Target, the lactose/cellobiose-specific IIA subunit of a PTS transporter: MTDEEMELTCFSLITAAGAAKSLYMQAAQEASNGNFDAAEKCIKDADEALIKGHAPHTEMIQKEAAGEHTPISILLVHAEDQMVSTETFKVMAQQAIALYRRIHALEAKLGEDGSPC
Starting binder, an antibody Fv, with each chain numbered sequentially from its own first residue: VH: DVQLQESGPSLVKPSQTLSLTCSVTGDSISNDYWSWIRKFPGNRLEYMGYVSFADRTYYNPSLKSRISITRDTSKNQYYLDLNSVTTEDTATYYCANLDNAYWGQGTLVTVSA VL: DIVLTQSPATLSVTPGNSVSLSCRASQSIGIYLHWYQQKSHESPRLLIKYASIRESGIPSRFRGRGRGTRFRLSINSVETEDFGMYFCQQLYIPLLTFGGGTKLEIK

This is the structural model for those sequences.
Amino acid sequence: MTDEEMELTCFSLITAAGAAKSLYMQAAQEASNGNFDAAEKCIKDADEALIKGHAPHTEMIQKEAAGEHTPISILLVHAEDQMVSTETFKVMAQQAIALYRRIHALEAKLGEDGSPC
Amino acid sequence: DVQLQESGPSLVKPSQTLSLTCSVTGDSISNDYWSWIRKFPGNRLEYMGYVSFADRTYYNPSLKSRISITRDTSKNQYYLDLNSVTTEDTATYYCANLDNAYWGQGTLVTVSA
Amino acid sequence: DIVLTQSPATLSVTPGNSVSLSCRASQSIGIYLHWYQQKSHESPRLLIKYASIRESGIPSRFRGRGRGTRFRLSINSVETEDFGMYFCQQLYIPLLTFGGGTKLEIK
Repeated sequence: MTDEEMELTCFSLITAAGAAKSLYMQAAQEASNGNFDAAEKCIKDADEALIKGHAPHTEMIQKEAAGEHTPISILLVHAEDQMVSTETFKVMAQQAIALYRRIHALEAKLGEDGSPC
Repeated sequence: DVQLQESGPSLVKPSQTLSLTCSVTGDSISNDYWSWIRKFPGNRLEYMGYVSFADRTYYNPSLKSRISITRDTSKNQYYLDLNSVTTEDTATYYCANLDNAYWGQGTLVTVSA
Repeated sequence: DIVLTQSPATLSVTPGNSVSLSCRASQSIGIYLHWYQQKSHESPRLLIKYASIRESGIPSRFRGRGRGTRFRLSINSVETEDFGMYFCQQLYIPLLTFGGGTKLEIK
């Protein structure tokens, strides 16, 4: 039973991280196309996906702090690694949005027609 | 290019074990979740279970007493064993990765006396 | 089990027209829903992941939307190669489940 709860928790963390990473990457793509409102929506949706994945993880940490030992496994280490890496994707997506806003503004000043995107 | 290919017998007798192999090329099975899915006559899809990169498994509760999914990373293959089959296990069997971006072509397995 | 209910079961359309397919989940699954196309004698093909993200190589006429319990797949200006079966699939819990499918056929 505890092992099954661990598998479900790790599955939830890994899939939440996958969804968030996909949405952060989509946000950068929307920004490159000049769709900044859509890019910000992707950021919010990615953040929401992470919050829903964090609740089972927080519960597991609280149990460990209360003296309920969680066996360490490669599955758990991978799930933690995936969650940590999504913060990197978030920061990179936010930087990409900021850069594309500057690029879009500069292109408007140059009077460019025919968006490359 | 990631490719998945199912192999095994196309005909199995009732009460025997259905055994299939999925051969993966272009990616390592050490890195993902690897699934078996079957499609019954009438187009109903059923997820059977997975084996993970950590050799942990999850099985559909309806199959849990009969199913085993294993892997051999040195051959880059993973396997389905379904025990005590009946004619109701006749289906097209697919291997796929967890997010189902990559599927094998499928293999029809008929369970018949 | 999370049950996915697809409607309609069959949808007849003249090429060039647009359609919308429905998938309803028995409980909230967030954005954890994929859409597949399966043509005769072919394996399922992933079209849309996480409710709204097109898989690489999927034409922009395919669009997914929805969250929670209600999801839709839209196909703008249906082309002849689009005819076939469409399935939704949830990955919110490890027991992955599929909808019963919608058959898209020529009118």

All structures and binding outcomes described here are computed; none has been measured.

Problem: In the first step, heavy-chain Y33, in CDR-H1, becomes valine (Y33V). Can a small aliphatic side chain replace the tyrosine?

Solution: Y33V is predicted to be strongly deleterious, so the start remains the running best. Heavy-chain Y33 packs against the target's I14. With valine, the model no longer places the binder reliably, so no new contacts can be read. A likely reason is size: valine is much smaller than tyrosine and has no ring to cover the isoleucine.

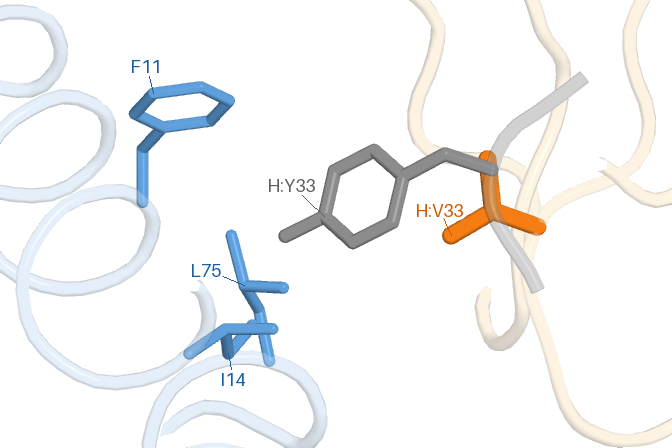
Heavy-chain Y33V, with the old side chain in gray, the new one in orange and the target's F11, I14 and L75 in blue. Throughout, dashed lines are the polar contacts of just the one model drawn; the discussion ignores those that don't recur across predictions.

Problem: Light-chain G30, in CDR-L1, becomes tyrosine (G30Y). Does a large side chain help where there was none?

Solution: The calculation rates this change as neutral, and it is not carried forward. Light-chain G30 has no lasting contact with the target. Y30 packs against the target's E48, A49 and K52, and its side chain hydrogen-bonds to the backbone of A49. Meanwhile, neighboring light-chain Y32 loses its packing on the target's A19. The gain may be offset by that loss.

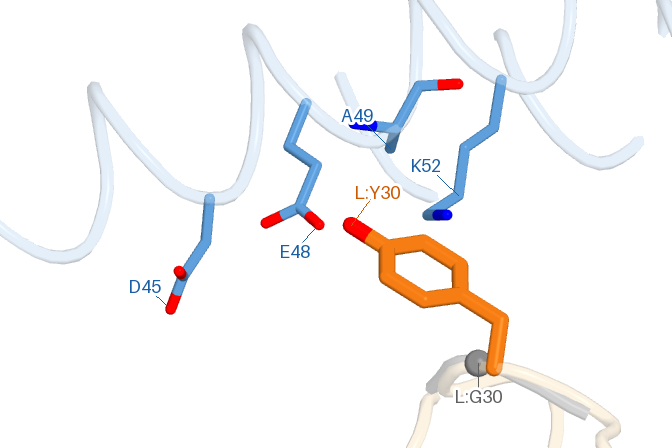
Light-chain G30Y beside the target's D45, E48, A49 and K52.

Problem: Heavy-chain L98, in CDR-H3, becomes arginine (L98R). Can a long, charged side chain stand in for a greasy one?

Solution: L98R is expected neither to help nor to hurt, so the running best is unchanged. Leucine packs on the target's F11. Arginine still does, and adds a hydrogen bond to the target's T15. Arginine's long carbon chain probably preserves the contact with the phenylalanine, though the extra bond brings no predicted advantage.

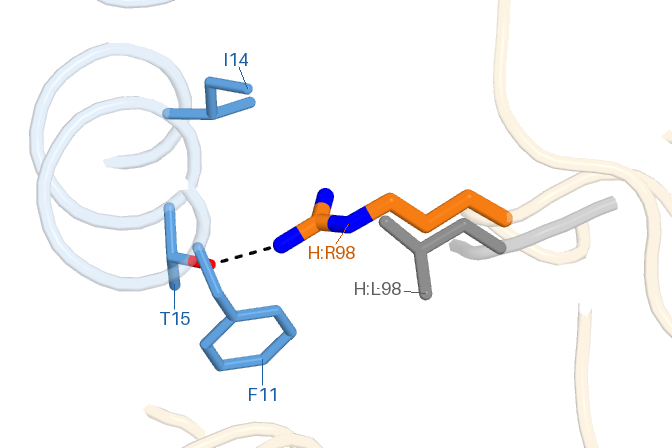
Heavy-chain L98R beside the target's F11, I14 and T15.

Problem: Light-chain L96, in CDR-L3, becomes methionine (L96M). Does swapping one hydrophobic residue for another matter?

Solution: L96M outperforms its parent in silico and becomes the running best. Leucine only grazes the target's F11, whereas methionine packs against it. The longer, flexible side chain plausibly reaches the ring better. Other contacts shift too. Heavy-chain Y33 now also packs on F11, heavy-chain Y50 packs on the target's E7, and the heavy-chain R56 side chain hydrogen-bonds to the backbone of D3. Heavy-chain A54 loses its packing on L75.

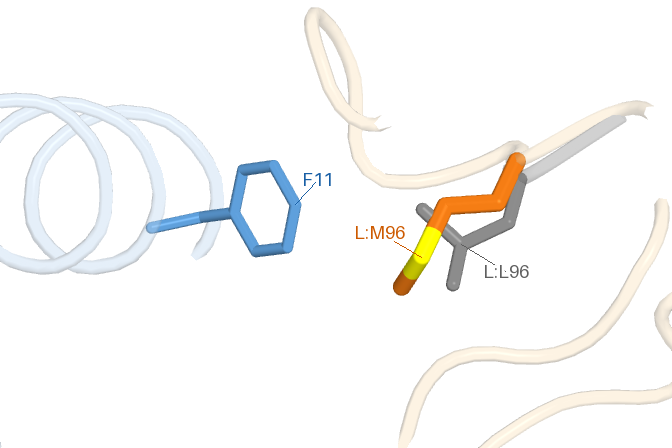
Light-chain L96M beside the target's F11.

Problem: Light-chain P94, also in CDR-L3, becomes valine (P94V). Is proline replaceable by another compact nonpolar residue?

Solution: P94V is disfavored by the calculation, and the running best keeps its proline. The contacts at this position do not explain why, since both residues pack on the target's L8 and F11. The one visible loss is elsewhere: heavy-chain Y33 no longer packs on F11. That may contribute, but the evidence is thin.

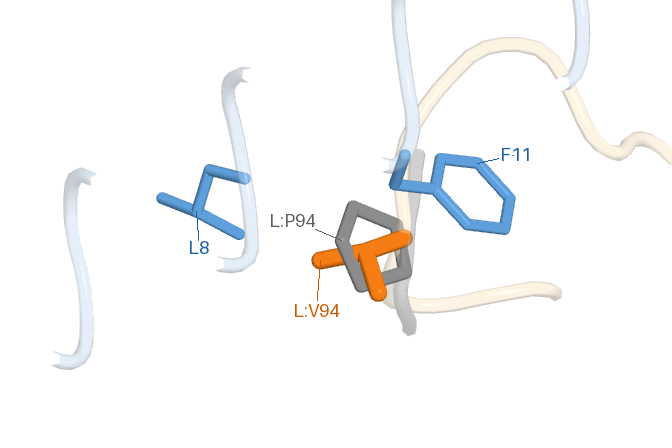
Light-chain P94V beside the target's L8 and F11.

Problem: Light-chain Y32, in CDR-L1, becomes alanine (Y32A). How much does the interface depend on this side chain?

Solution: A great deal, it seems: Y32A is predicted to destabilize the complex severely and is dropped. Tyrosine packs on the target's T15, A16, A19 and K52, and its side chain hydrogen-bonds to the backbone of A49. The alanine variant has no dependable modelled placement. Alanine is probably too small to fill the space the ring occupied.

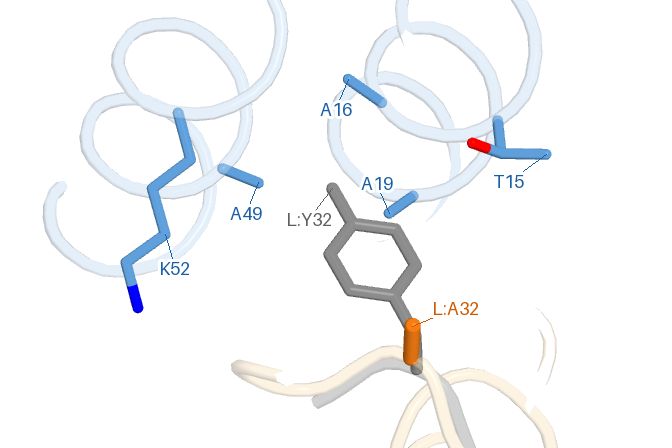
Light-chain Y32A beside the target's T15, A16, A19, A49 and K52.

Problem: Heavy-chain D99, in CDR-H3, becomes leucine (D99L). What happens when a negative charge gives way to a hydrophobic side chain?

Solution: D99L is predicted to be beneficial, and it joins L96M in the running best. Aspartate makes no lasting contact with the target, while leucine packs on the target's T15. An uncharged, nonpolar side chain is probably easier to bury against the helices than aspartate.

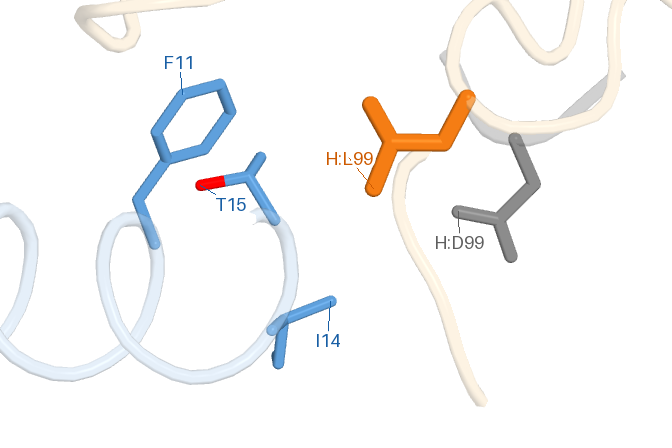
Heavy-chain D99L beside the target's F11, I14 and T15.

Problem: Four tyrosines change together: heavy-chain Y33N, and light-chain Y32L, Y50R and Y92F. Can the interface absorb this?

Solution: The combination underperforms badly in silico, and none of it is kept. Before the change, heavy-chain Y33 packs on the target's F11 and I14, and light-chain Y32 on T15, A16 and A19. Light-chain Y50 covers G18, A19 and S22, and Y92 touches K52. The variant has no trustworthy pose. Losing three aromatic rings at once is a plausible cause, but this step cannot divide the blame.

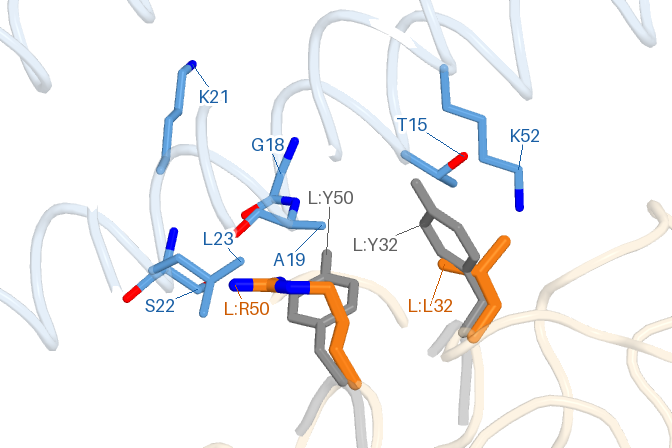
Light-chain Y32L and Y50R, laid onto the earlier design's pose, beside the target's T15, G18, A19, K21, S22, L23 and K52.

Problem: Light-chain Y92, in CDR-L3, becomes phenylalanine (Y92F) on its own. Does the tyrosine's hydroxyl matter?

Solution: Apparently not: the predicted effect is neutral, and the running best keeps tyrosine. Both side chains pack on the target's K52. The ring, which the two residues share, is probably what sustains that contact.

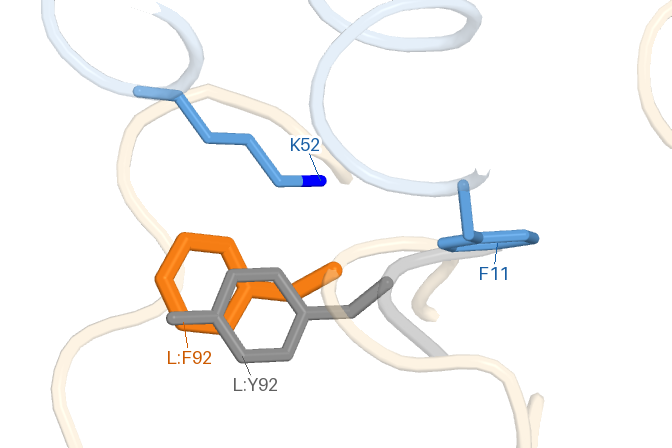
Light-chain Y92F beside the target's F11 and K52.

Problem: Heavy-chain L99, introduced earlier into CDR-H3, becomes methionine (L99M). Would a longer hydrophobic side chain do better?

Solution: The calculation sees no real difference, so leucine stays. L99 packs on the target's T15, and M99 packs on both T15 and F11. Methionine's length may explain the added reach, but the additional contact does not translate into a better predicted outcome.

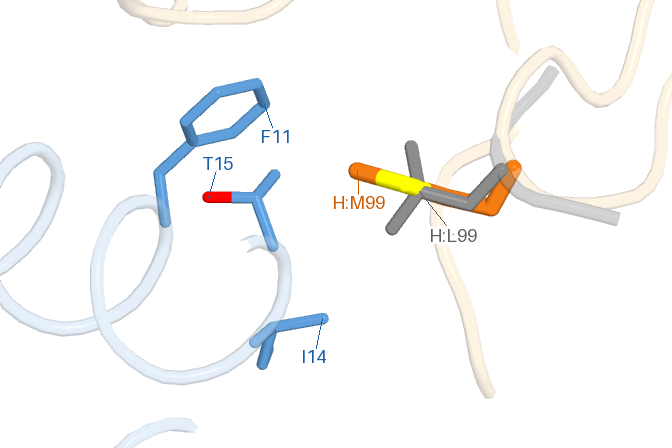
Heavy-chain L99M beside the target's F11, I14 and T15.

Problem: Heavy-chain F53, in CDR-H2, becomes glutamine (F53Q). Must this position be aromatic?

Solution: It seems not. F53Q is predicted to be neutral, and the running best retains phenylalanine. Both residues pack on the target's I74, L75 and H78, and the glutamine side chain adds a hydrogen bond to the backbone of I74. That polar contact may compensate for the lost hydrophobic ring.

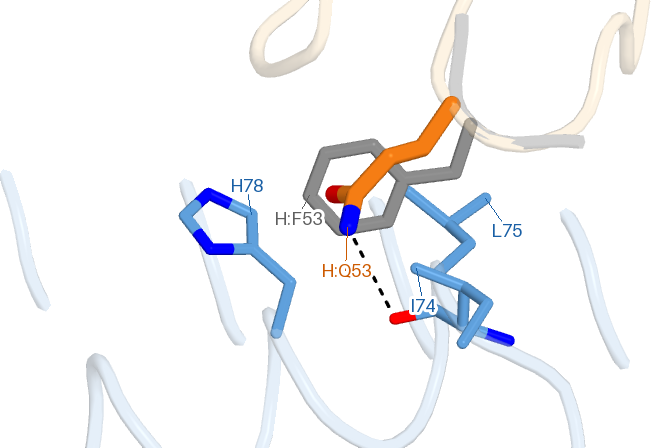
Heavy-chain F53Q beside the target's I74, L75 and H78.

Problem: Four changes arrive together: heavy-chain Y33L, R56V and L99Y, with light-chain I93W. Do they work as a set?

Solution: The set is strongly disfavored by the calculation and is discarded. Heavy-chain R56 forms a salt bridge with the target's E7, hydrogen-bonds through its side chain to the backbone of D3, and packs on L75. Heavy-chain Y33 packs on F11 and I14, L99 packs on T15, and light-chain I93 only brushes L8 and F11. No reliable pose emerges afterward. Uncharged valine cannot form R56's salt bridge, which may contribute, but the changes are not separated.

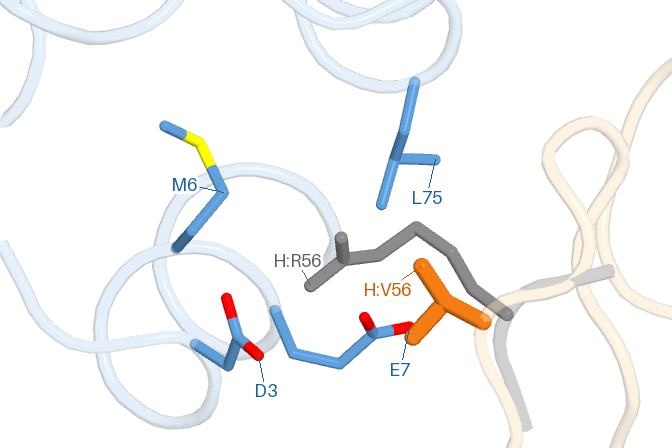
Heavy-chain R56V, laid onto the earlier design's pose, beside the target's D3, M6, E7 and L75.

Problem: Heavy-chain N100, in CDR-H3, becomes glutamate (N100E). Does a negative charge here make a difference?

Solution: N100E is predicted to be neutral, and asparagine stays. Neither residue has a lasting contact with the target, so the side chain probably sits too far away for its charge to matter much.

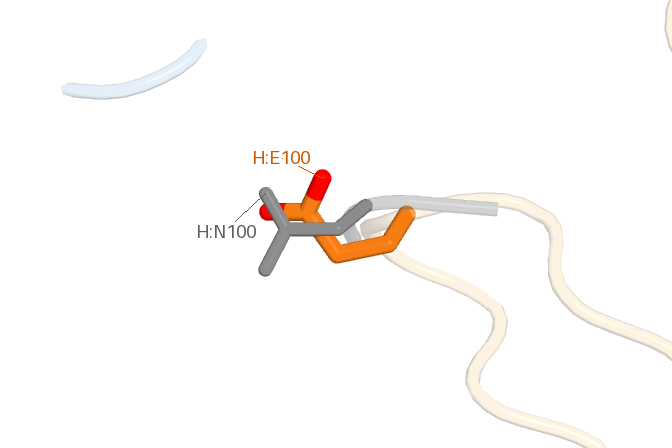
Heavy-chain N100E, with no target residue close enough to be drawn.

Problem: Heavy-chain S30A and N100D are combined with light-chain Y32F and L95H. What is their joint effect?

Solution: Together they are expected neither to help nor to hurt, and the running best stands. Heavy-chain positions 30 and 100 and light-chain position 95 lack steady target contacts before and after. Light-chain F32 keeps Y32's packing on the target's T15, A16 and A19, and adds K52. Retaining the aromatic ring probably preserves this patch, although small opposing effects could be hidden in the group.

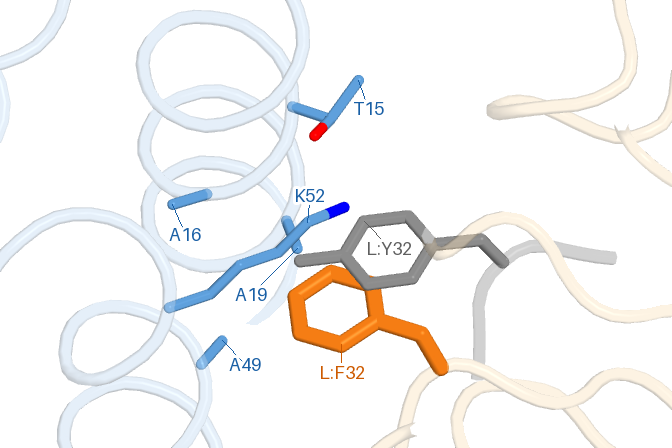
Light-chain Y32F beside the target's T15, A16, A19, A49 and K52.

Problem: Heavy-chain N31R and Y33G are joined by light-chain L91G and I93R. Can new arginines make up for a missing tyrosine?

Solution: This group is predicted to be highly deleterious, and the running best is unchanged. Heavy-chain G33 loses Y33's packing on the target's F11 and I14, while R31 gains a hydrogen bond from its own backbone to H78. Light-chain positions 91 and 93 keep only marginal contacts. Elsewhere, heavy-chain R56 gains packing and a salt bridge with D3 but leaves L75, heavy-chain Y50 loses its hydrogen bond and packing with E7, and light-chain R67 comes near the like-charged K52. Glycine's missing side chain is a likely contributor, not an isolated cause.

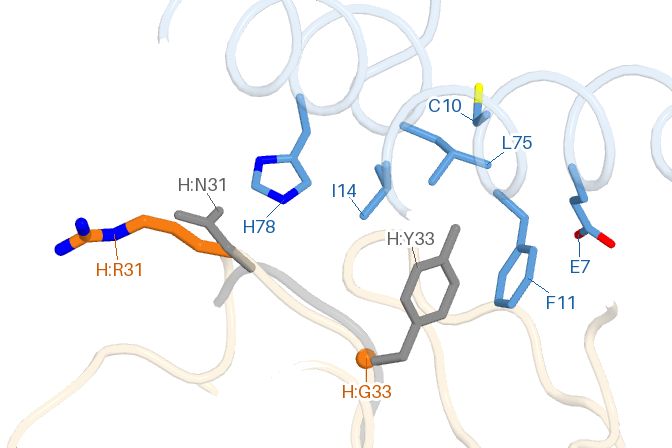
Heavy-chain Y33G and N31R beside the target's E7, C10, F11, I14, L75 and H78.

Problem: Heavy-chain L99F is combined with light-chain G30R, I53F and Y92F. Do bulkier side chains improve the fit?

Solution: The combination is predicted to destabilize the complex markedly, so it is rejected. Beforehand, heavy-chain L99 packs on the target's T15, light-chain I53 on S22 and L23, and light-chain Y92 on K52, while G30 has no steady contact. Afterward, the model offers no dependable placement. Added bulk at positions 53 and 99 may crowd the interface. Y92F was neutral alone, but the remaining changes cannot be ranked.

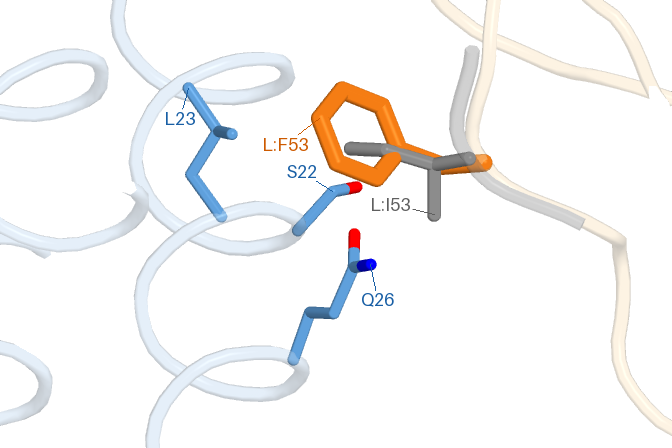
Light-chain I53F beside the target's S22, L23 and Q26.

Problem: Light-chain Y50, in CDR-L2, becomes histidine (Y50H). Is a smaller ring enough?

Solution: Y50H is predicted to be neutral, and tyrosine remains in the running best. Y50 packs on the target's G18, A19 and S22, whereas H50 reaches only A19, as expected of a smaller side chain. Heavy-chain F53 gains packing on I14, which may offset the loss.

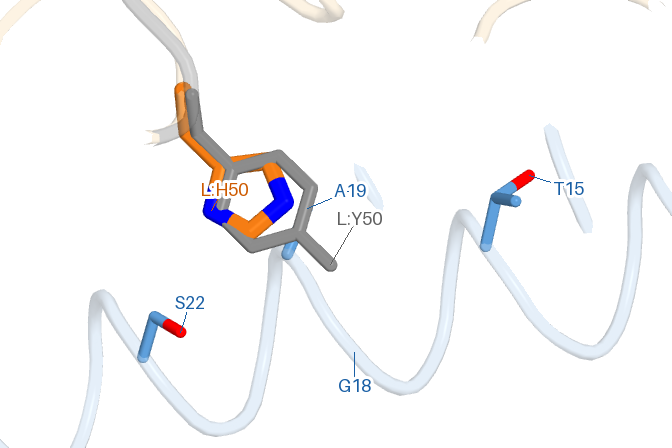
Light-chain Y50H beside the target's T15, G18, A19 and S22.

Problem: Heavy-chain S30T and S52N are paired with light-chain Y32F and I93T. What do these modest substitutions do together?

Solution: The set is favored by the calculation, and all four changes enter the running best. Heavy-chain N52 hydrogen-bonds to the target's E7, which S52 only skims; a longer polar side chain plausibly helps. Light-chain F32 keeps T15, A16 and A19 and adds K52. Heavy-chain F53 gains I14 and A54 gains L75. Heavy-chain T30 still has no steady contact, and light-chain T93 just grazes F11. The benefit belongs to the group, since no change was tested alone.

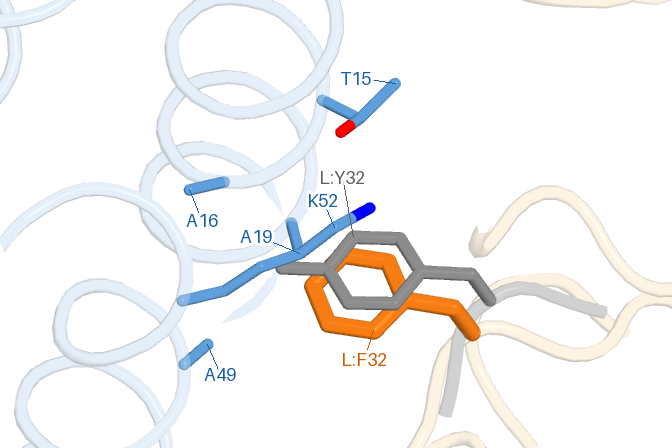
Light-chain Y32F beside the target's T15, A16, A19, A49 and K52.

The overall best design carries heavy-chain S30T, S52N and D99L with light-chain Y32F, I93T and L96M. It is predicted to be far better than the start, though its modelled interface is only moderately certain.

Final binder: VH: DVQLQESGPSLVKPSQTLSLTCSVTGDSITNDYWSWIRKFPGNRLEYMGYVNFADRTYYNPSLKSRISITRDTSKNQYYLDLNSVTTEDTATYYCANLLNAYWGQGTLVTVSA VL: DIVLTQSPATLSVTPGNSVSLSCRASQSIGIFLHWYQQKSHESPRLLIKYASIRESGIPSRFRGRGRGTRFRLSINSVETEDFGMYFCQQLYTPLMTFGGGTKLEIK

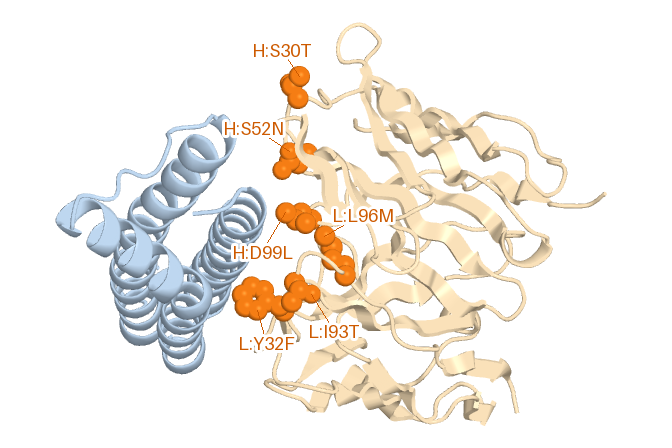
The whole final complex, with the target in pale blue, the binder in pale orange and the side chains that differ from the start as orange spheres.

What does this target want from a binder? The predictions favor a mostly hydrophobic and aromatic surface against its helices, with polar groups near its acidic residues. Heavy-chain Y33, over F11 and I14, is best left as tyrosine: valine alone fails badly, and the groups containing asparagine, leucine or glycine there fail too. Light-chain position 32 needs a large ring over T15, A16 and A19. Alanine is strongly disfavored, while phenylalanine appears only in groups that are neutral or better.

Around F11, light-chain M96 is favored over leucine, and P94 over valine. At heavy-chain position 99, leucine or methionine suits T15 better than aspartate does. Near E7, heavy-chain N52 is promising but untested alone, and R56 is worth keeping, though its replacement was tried only within a failing group.

Other positions look more forgiving. Heavy-chain position 53 accepts phenylalanine or glutamine, heavy-chain position 98 leucine or arginine, light-chain position 50 tyrosine or histidine, and light-chain position 92 tyrosine or phenylalanine. Light-chain I53, over S22 and L23, and R67, which forms salt bridges with D45 and E48, have no single-change test. The predictions advise against shrinking the key aromatics, and urge caution with several simultaneous changes at contact positions. An extra contact alone is no guarantee of a better design.